The starting design is a 77-residue minibinder whose two helices, joined by a loop, lie against a largely helical, positively charged face of bacterial excinuclease ABC subunit C.

Target sequence: MVLKTMKEKKYFTYMLRCCDNSLYSGYTTDLQKRLETHNEGKGAKYTRSRLPVTLVWYKEWKDEHTARSEEIKMKRLTKEQKEEK

Starting binder: QSKEEIEKELEENIAELMEDLIDEYEEYVEAVAEFAQGPGQPGAPTADDIEELREEIISLRKFIRSLIIRLIRVRAQ

Predicted complex (target, then binder):
Amino acid sequence: MVLKTMKEKKYFTYMLRCCDNSLYSGYTTDLQKRLETHNEGKGAKYTRSRLPVTLVWYKEWKDEHTARSEEIKMKRLTKEQKEEK
Amino acid sequence: QSKEEIEKELEENIAELMEDLIDEYEEYVEAVAEFAQGPGQPGAPTADDIEELREEIISLRKFIRSLIIRLIRVRAQ
Repeated sequence: MVLKTMKEKKYFTYMLRCCDNSLYSGYTTDLQKRLETHNEGKGAKYTRSRLPVTLVWYKEWKDEHTARSEEIKMKRLTKEQKEEK
Repeated sequence: QSKEEIEKELEENIAELMEDLIDEYEEYVEAVAEFAQGPGQPGAPTADDIEELREEIISLRKFIRSLIIRLIRVRAQ
């Protein structure tokens, strides 16, 4: 059997606190690398102008569909979260 | 969940993800432009950074396509 180096693929939904106290939600398959990318100023336009960012929430899911669906839900909650905070 | 509720949810999710796709394309275009100006600036993107953005764009397009296919199936019910 020819197997490539297999790593269990992980699917994350996450939320960052930005320096202006706003929240950014996203999706990634490598949480540590994505967090590094954001804080190096190479991430999304939204976070690049609001560094530093800190990870305030994440959840691992078993598949991409679920993780991306949850990201959408988190983006909607982000507006409500700002009102509550 | 009714057929109409499923359709509306899919339509809204597709629209939101299309906006995300546009944002990711903008990130990609900016990264390529900055890379072309030459490495060596602090925070400048690397070739690996550009490839990761490209892979994410491809992945997001595939996910959006899957939702569009599901929407078409729901509408046909």

All interfaces described here are generated by a model, and their effects on binding are predicted rather than measured.

The binder's first helix rests Asn13 and Leu17 against target Ile72, while its acidic side chains form salt bridges with target Lys45, Arg48, Lys75 and Arg76. On the second helix, Leu60 and Phe63 lie against target Arg68, with Phe63 also meeting target His65.

## Step 1

If p.Asn13Asp, p.Glu16Ile, p.Glu26Asp and p.Leu53Ile are engineered into this binder, the target is predicted to find it a far tighter partner. Binder Asp13 stays against target Ile72 and turns a hydrogen bond with Arg76 into a salt bridge. Binder Ile16 reaches target Arg76 as well as Lys75, plausibly suiting their aliphatic stems. The shorter Asp26 loses its bridge to target Lys45, and Ile53 makes no lasting contact. All four mutations are carried forward, their separate contributions unresolved.

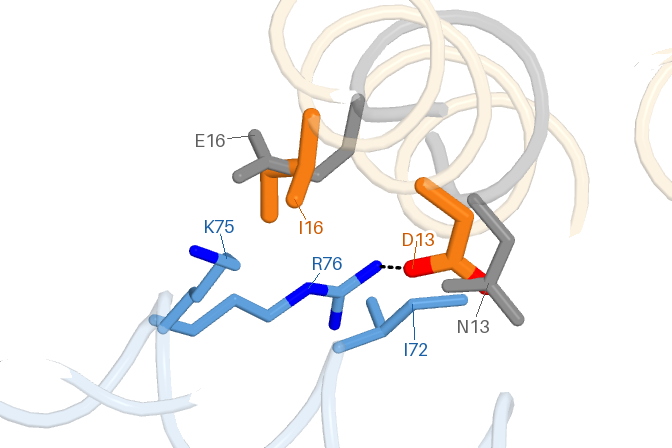
The p.Asn13Asp and p.Glu16Ile sites, with old side chains gray, new ones orange, and target Ile72, Lys75 and Arg76 blue. These views use one predicted model apiece and draw its polar contacts as dashes; the text follows the consensus of the predictions, so the two can differ.

## Step 2

Here p.Ser59Thr and p.Phe63Ser sharply lower predicted binding. On the second helix, Thr59 keeps the hydrogen bond to target Glu64 but not that to Arg68. Binder Ser63 gives up the ring's contacts with target His65 and Arg68, probably leaving that surface uncovered.

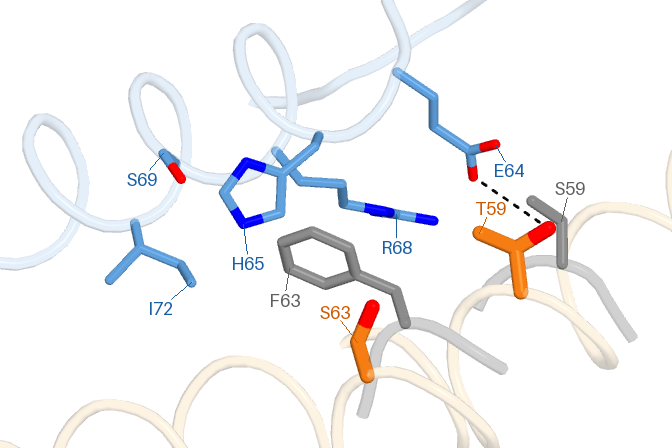
Mutations p.Ser59Thr and p.Phe63Ser beside target Glu64, His65 and Arg68.

## Step 3

Given p.Ile16Trp and p.Phe63Lys, the variant is expected to fall far short of the best design so far. It has no reliable bound arrangement, so its contacts are unknown. Tryptophan may be too bulky where Ile16 meets target Lys75 and Arg76, and lysine would bring positive charge toward target Arg68.

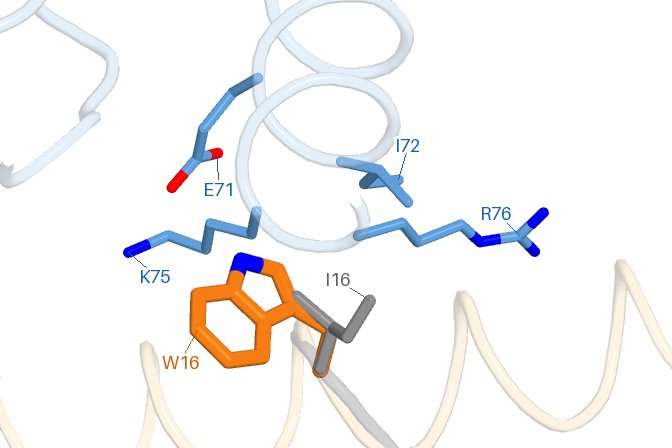
Mutation p.Ile16Trp, overlaid on the earlier pose, with target Ile72, Lys75 and Arg76.

## Step 4

In the p.Glu12Asp, p.Leu17Thr, p.Ser59Phe and p.Phe63Ser variant, predicted recognition of the target is much poorer than in the best design so far. The model cannot place this binder with confidence. The replaced side chains engage target Arg76, Ile72, Glu64, His65 and Arg68, so both helices probably lose support.

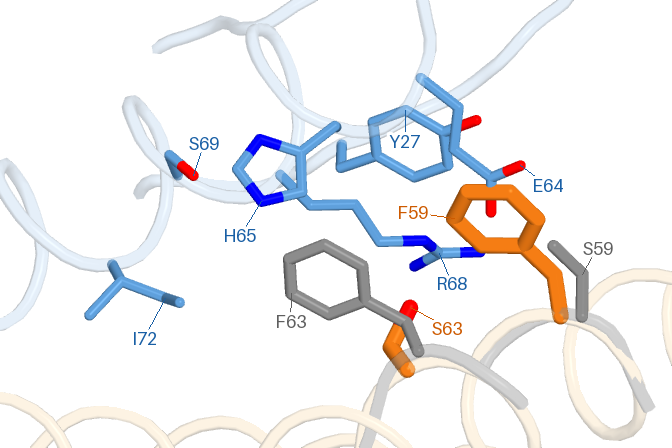
Mutations p.Ser59Phe and p.Phe63Ser, overlaid on the earlier pose, with target Glu64, His65 and Arg68.

## Step 5

If p.Asp20Arg and p.Asp23Leu are introduced, the target is predicted to find the binder a far looser partner. No dependable pose emerges. Beforehand, binder Asp20 pairs with target Lys75 despite the nearby Glu71, and Asp23 grazes target Ala44. Removing both acids may weaken attraction to this basic face.

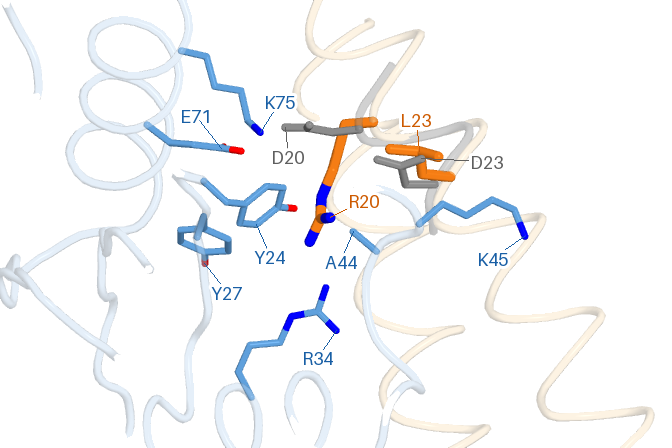
Mutations p.Asp20Arg and p.Asp23Leu, overlaid on the earlier pose, with target Ala44, Glu71 and Lys75.

## Step 6

Here p.Ile22Asp and p.Glu56Asp raise computed binding. Binder position 22, previously without a steady partner, forms a salt bridge with target Lys45, and binder Asp23 now engages both the charge and the backbone of that lysine. This acidic cluster may outweigh the losses: the shorter Asp56 surrenders contact with target Tyr27 and the bridge to Arg68, and binder Glu27 loses its hydrogen bond to target Ala44. Binder Phe63 also reaches target Ile72. Both mutations are kept.

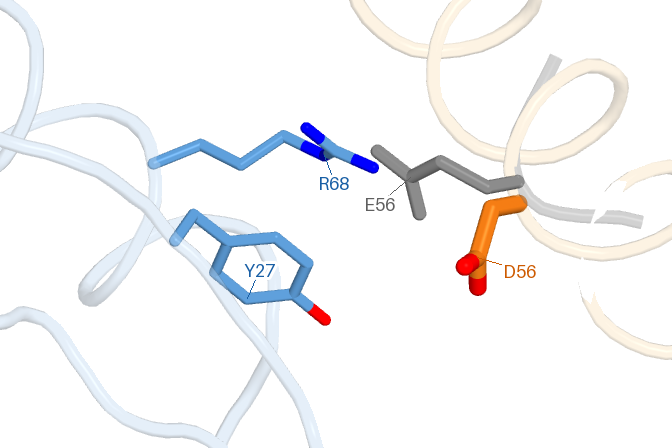
Mutation p.Glu56Asp beside target Tyr27 and Arg68.

## Step 7

Given p.Asp13Pro and p.Asp22Asn, the variant is expected to bind less well than the best design so far. Binder Pro13 touches target Ile72 and Arg76 but cannot form the salt bridge, and proline may distort the helix. Neutral Asn22 keeps only marginal contact with target Lys45.

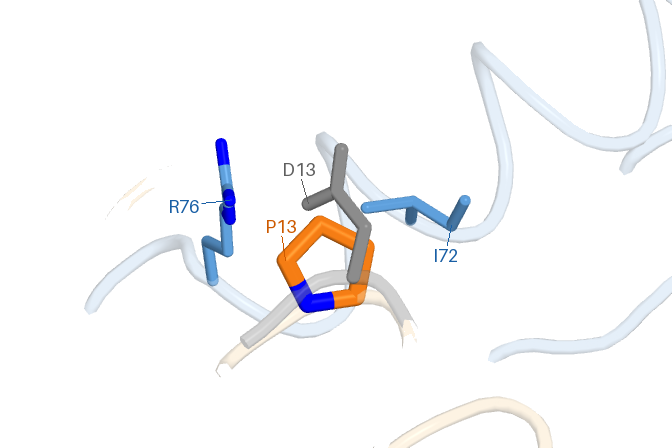
Mutation p.Asp13Pro beside target Ile72 and Arg76.

## Step 8

In the p.Ile16Glu and p.Glu27Tyr variant, modelled recognition of the target is poorer. Binder Glu16 still lies along target Lys75, though it offers less nonpolar surface. Binder position 27 trades a salt bridge with target Arg34 and contact with target Gly43 for packing against Thr37 and Lys42. Binder Glu24 takes over the Arg34 bridge, apparently without making up the difference.

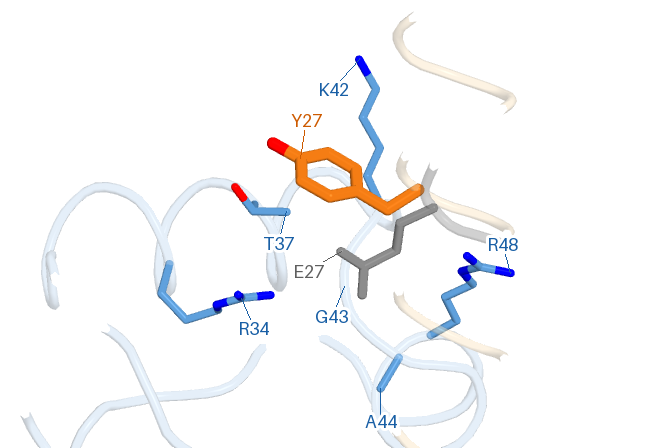
Mutation p.Glu27Tyr beside target Arg34, Thr37, Lys42 and Gly43.

## Step 9

If p.Ile16Gln and p.Ser59Trp are built in, the binder is predicted to become a much looser partner. Its placement is too uncertain to assign contacts. Glutamine is more polar than the isoleucine lying against target Lys75, and tryptophan may not fit where the small Ser59 hydrogen-bonds to target Glu64.

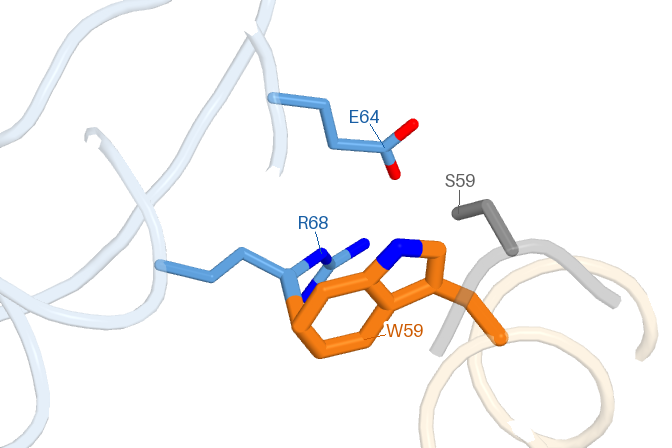
Mutation p.Ser59Trp beside target Glu64 and Arg68.

## Step 10

Here p.Glu12Lys, p.Asp23Glu, p.Glu34Pro and p.Leu60Met greatly lower predicted binding. Binder positions 12 and 34 lose their salt bridges to target Arg76 and Lys42. Although Glu23 keeps its charge, it releases target Lys45, as does binder Asp22, suggesting that side-chain length matters there. Binder Met60 stays against target Arg68, and a new bridge from Asp56 to that arginine does not compensate.

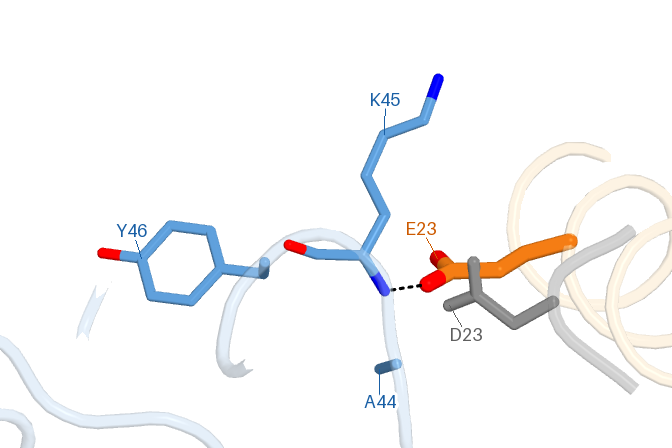
Mutation p.Asp23Glu beside target Ala44, Lys45 and Tyr46.

## Step 11

Given p.Asp20Ser and p.Val29Thr, binding is expected to fall far below that of the best design so far. Binder Ser20 only brushes target Glu71 and Lys75, replacing the salt bridge with little packing. Binder Asp23 also loses its hydrogen bond to the target Lys45 backbone. Position 29 has no steady target contact in either form.

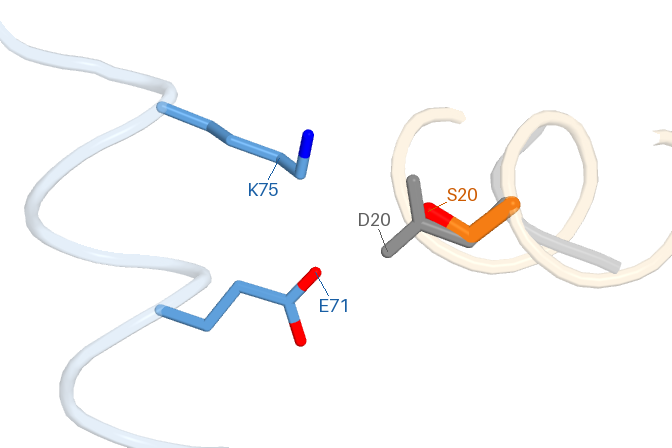
Mutation p.Asp20Ser beside target Glu71 and Lys75.

## Step 12

In the p.Asp20Arg and p.Asp26Glu variant, predicted recognition is much poorer. Binder Arg20 leaves target Lys75 to pair with Glu71 and bond to the target Tyr27 backbone, but it approaches the like charge of Arg34. Binder position 26, which bridges to target Lys45 in the best design so far, switches to Arg48. Binder Asp22 and Asp23 also let go of Lys45, so the new contacts come with the loss of the acidic cluster's grip.

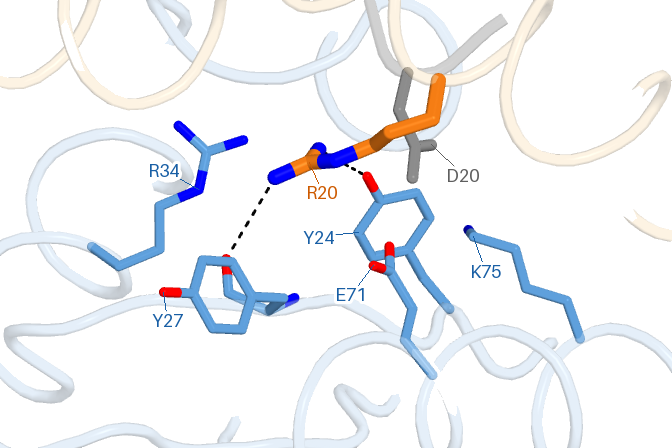
Mutation p.Asp20Arg beside target Tyr27, Arg34, Glu71 and Lys75.

## Step 13

If p.Glu52Gln and p.Leu67Tyr are engineered into the second helix, the target is predicted to find the binder a tighter partner. Binder Tyr67 settles against target Ile72, which leucine scarcely reaches, while Gln52 gives up a salt bridge with target Lys33. Fuller cover of the hydrophobic Ile72 is a plausible explanation, though neither mutation is tested alone. Both are carried forward.

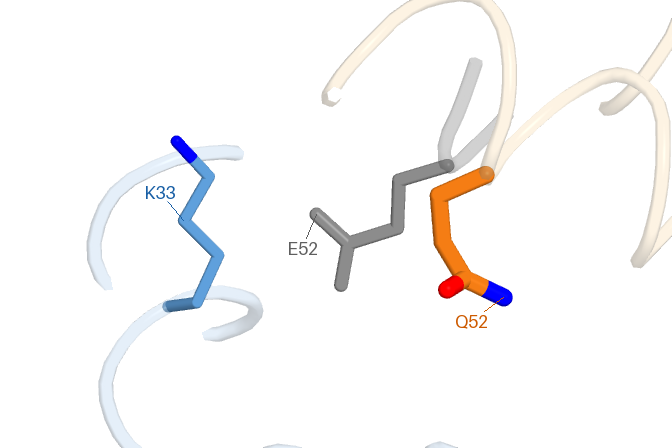
Mutation p.Glu52Gln beside target Lys33.

## Step 14

Here p.Asp20Ile and p.Gln41Gly keep predicted binding about steady. Binder Ile20 exchanges the bridge to target Lys75 for packing against Lys75 and Glu71, and removes the like-charge pairing with the latter. Binder Ile16 gains target Ile72 and Glu24 bridges to target Arg68, while Asp22 and Asp23 lose target Lys45. Loop position 41 still has no steady partner. Gains and losses appear to cancel, and the mutations are not kept.

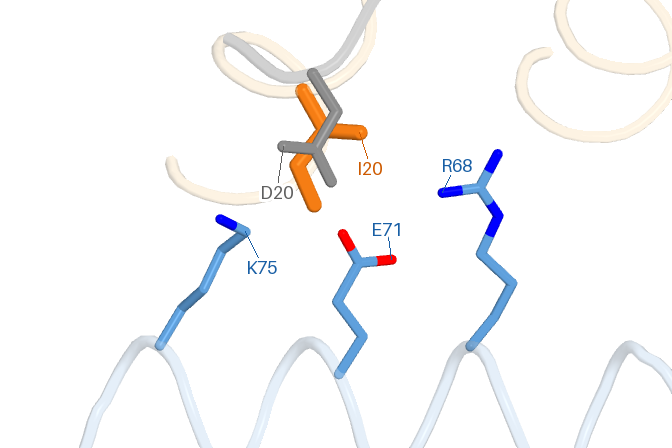
Mutation p.Asp20Ile beside target Arg68, Glu71 and Lys75.

## Step 15

Given p.Glu12Asp and p.Phe63Asn, the variant is expected to bind far more weakly than the best design so far. Binder position 12 loses only a glancing contact with target Arg76. Asn63, however, just skims target Arg68 where the ring spans His65, Arg68 and Ile72, and binder Leu60 also comes off Arg68. The lost aromatic packing is the likelier cause.

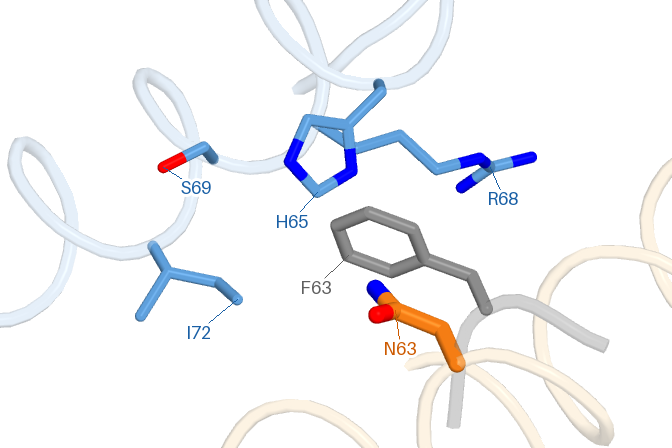
Mutation p.Phe63Asn beside target His65, Arg68 and Ile72.

## Step 16

In the p.Asp20His and p.Leu60Trp variant, computed recognition is much poorer. The model settles on no trustworthy arrangement. Histidine would forfeit the salt bridge to target Lys75, and tryptophan may crowd the site where binder Leu60 meets target Arg68.

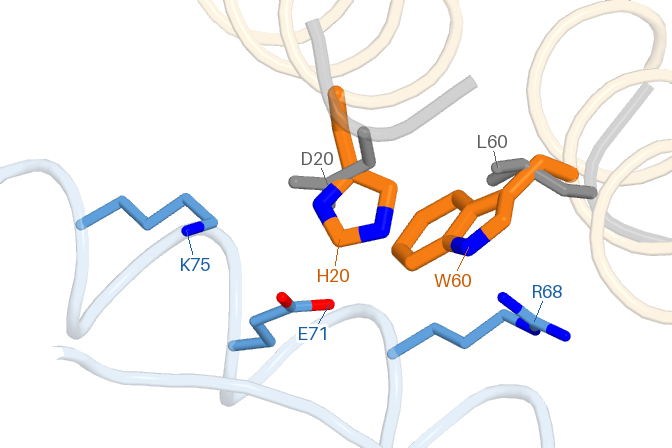
Mutations p.Asp20His and p.Leu60Trp beside target Arg68, Glu71 and Lys75.

## Step 17

If p.Asp13Gln, p.Asp23Gln, p.Gly43Lys and p.Asp49Trp are introduced, the binder is predicted to be a far looser partner. The replaced aspartates lose their salt bridges to target Arg76, Lys45 and Lys33, and binder Asp22 and Phe63 slip off target Lys45 and Ile72, respectively. Binder Lys43, in the loop, gains contact with target Glu40, and Trp49 lies across target Lys33, Arg34 and Thr37. This added packing seems a poor substitute for the charge pairing.

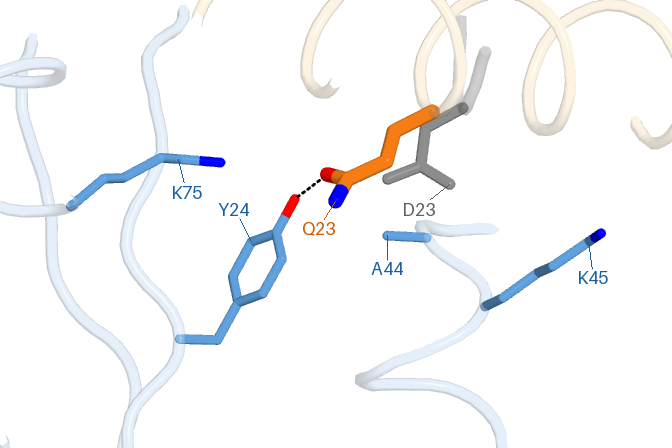
Mutation p.Asp23Gln beside target Ala44, Lys45 and Lys75.

## Step 18

Here p.Asp20Thr, p.Glu30Asn, p.Gln41Gly and p.Asp56Glu lower predicted binding. Binder Thr20 and Asn30 lose the bridges to target Lys75 and Arg48, while contacts at positions 41 and 56 change little. The hold of binder Asp23 and Asp26 on target Lys45 also loosens, and a new bridge from Glu24 to target Arg68 appears insufficient to offset these losses.

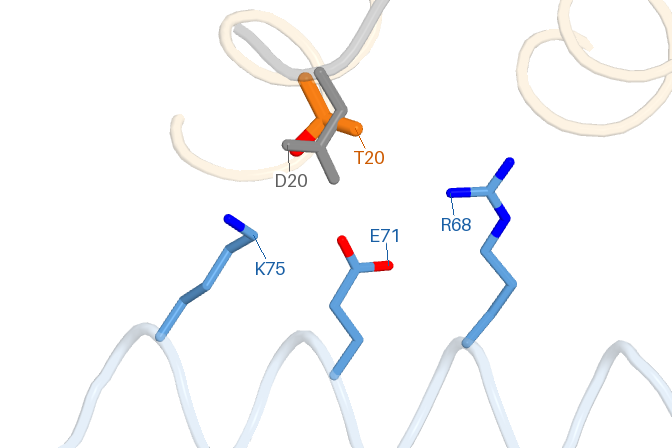
Mutation p.Asp20Thr beside target Arg68, Glu71 and Lys75.

## The resulting design

The best design overall combines the mutations of steps 1, 6 and 13, and is predicted to bind far better than the start, with a confidently modelled interface.

Final binder: QSKEEIEKELEEDIAILMEDLDDEYDEYVEAVAEFAQGPGQPGAPTADDIEQIREDIISLRKFIRSYIIRLIRVRAQ

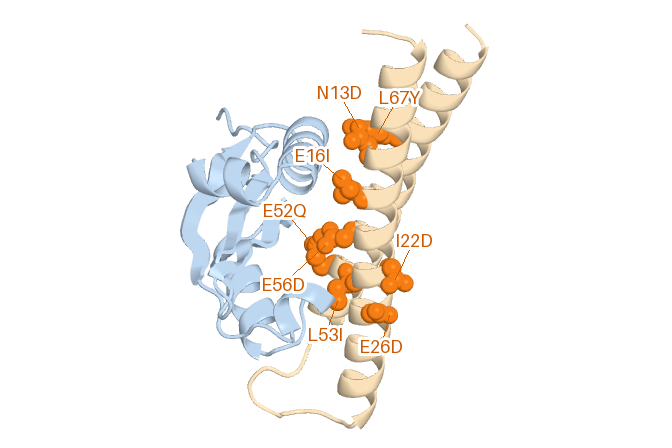
The final complex, with the target pale blue, the binder pale orange and side chains that differ from the start as orange spheres.

The predictions favor an acidic first helix matched to the target's basic residues: binder Glu9 and Asp13 for target Arg76, short aspartates at 22, 23 and 26 around target Lys45, and glutamates at 27, 30 and 34 for target Arg34, Arg48 and Lys42. They also favor nonpolar and aromatic packing, with binder Ile16 along target Lys75 and Arg76, Leu17 and Tyr67 over target Ile72, and Leu60 and Phe63 against target Arg68. A small serine at 59 suits target Glu64. Binder position 20 accepts aspartate or, in one combination, isoleucine, suggesting that it needs either to pair with target Lys75 or to lie snugly against it.

Because mutations come in groups, the cautions are inferences. The predictions disfavor polar replacements for binder Phe63, bulky aromatics at 16, 59 or 60, proline in the first helix, and arginine, histidine, serine or threonine at 20. Removing the first helix's acids generally accompanies weaker predicted binding, whereas the second helix's salt bridges at 52 and 56 appear expendable when contacts are gained elsewhere.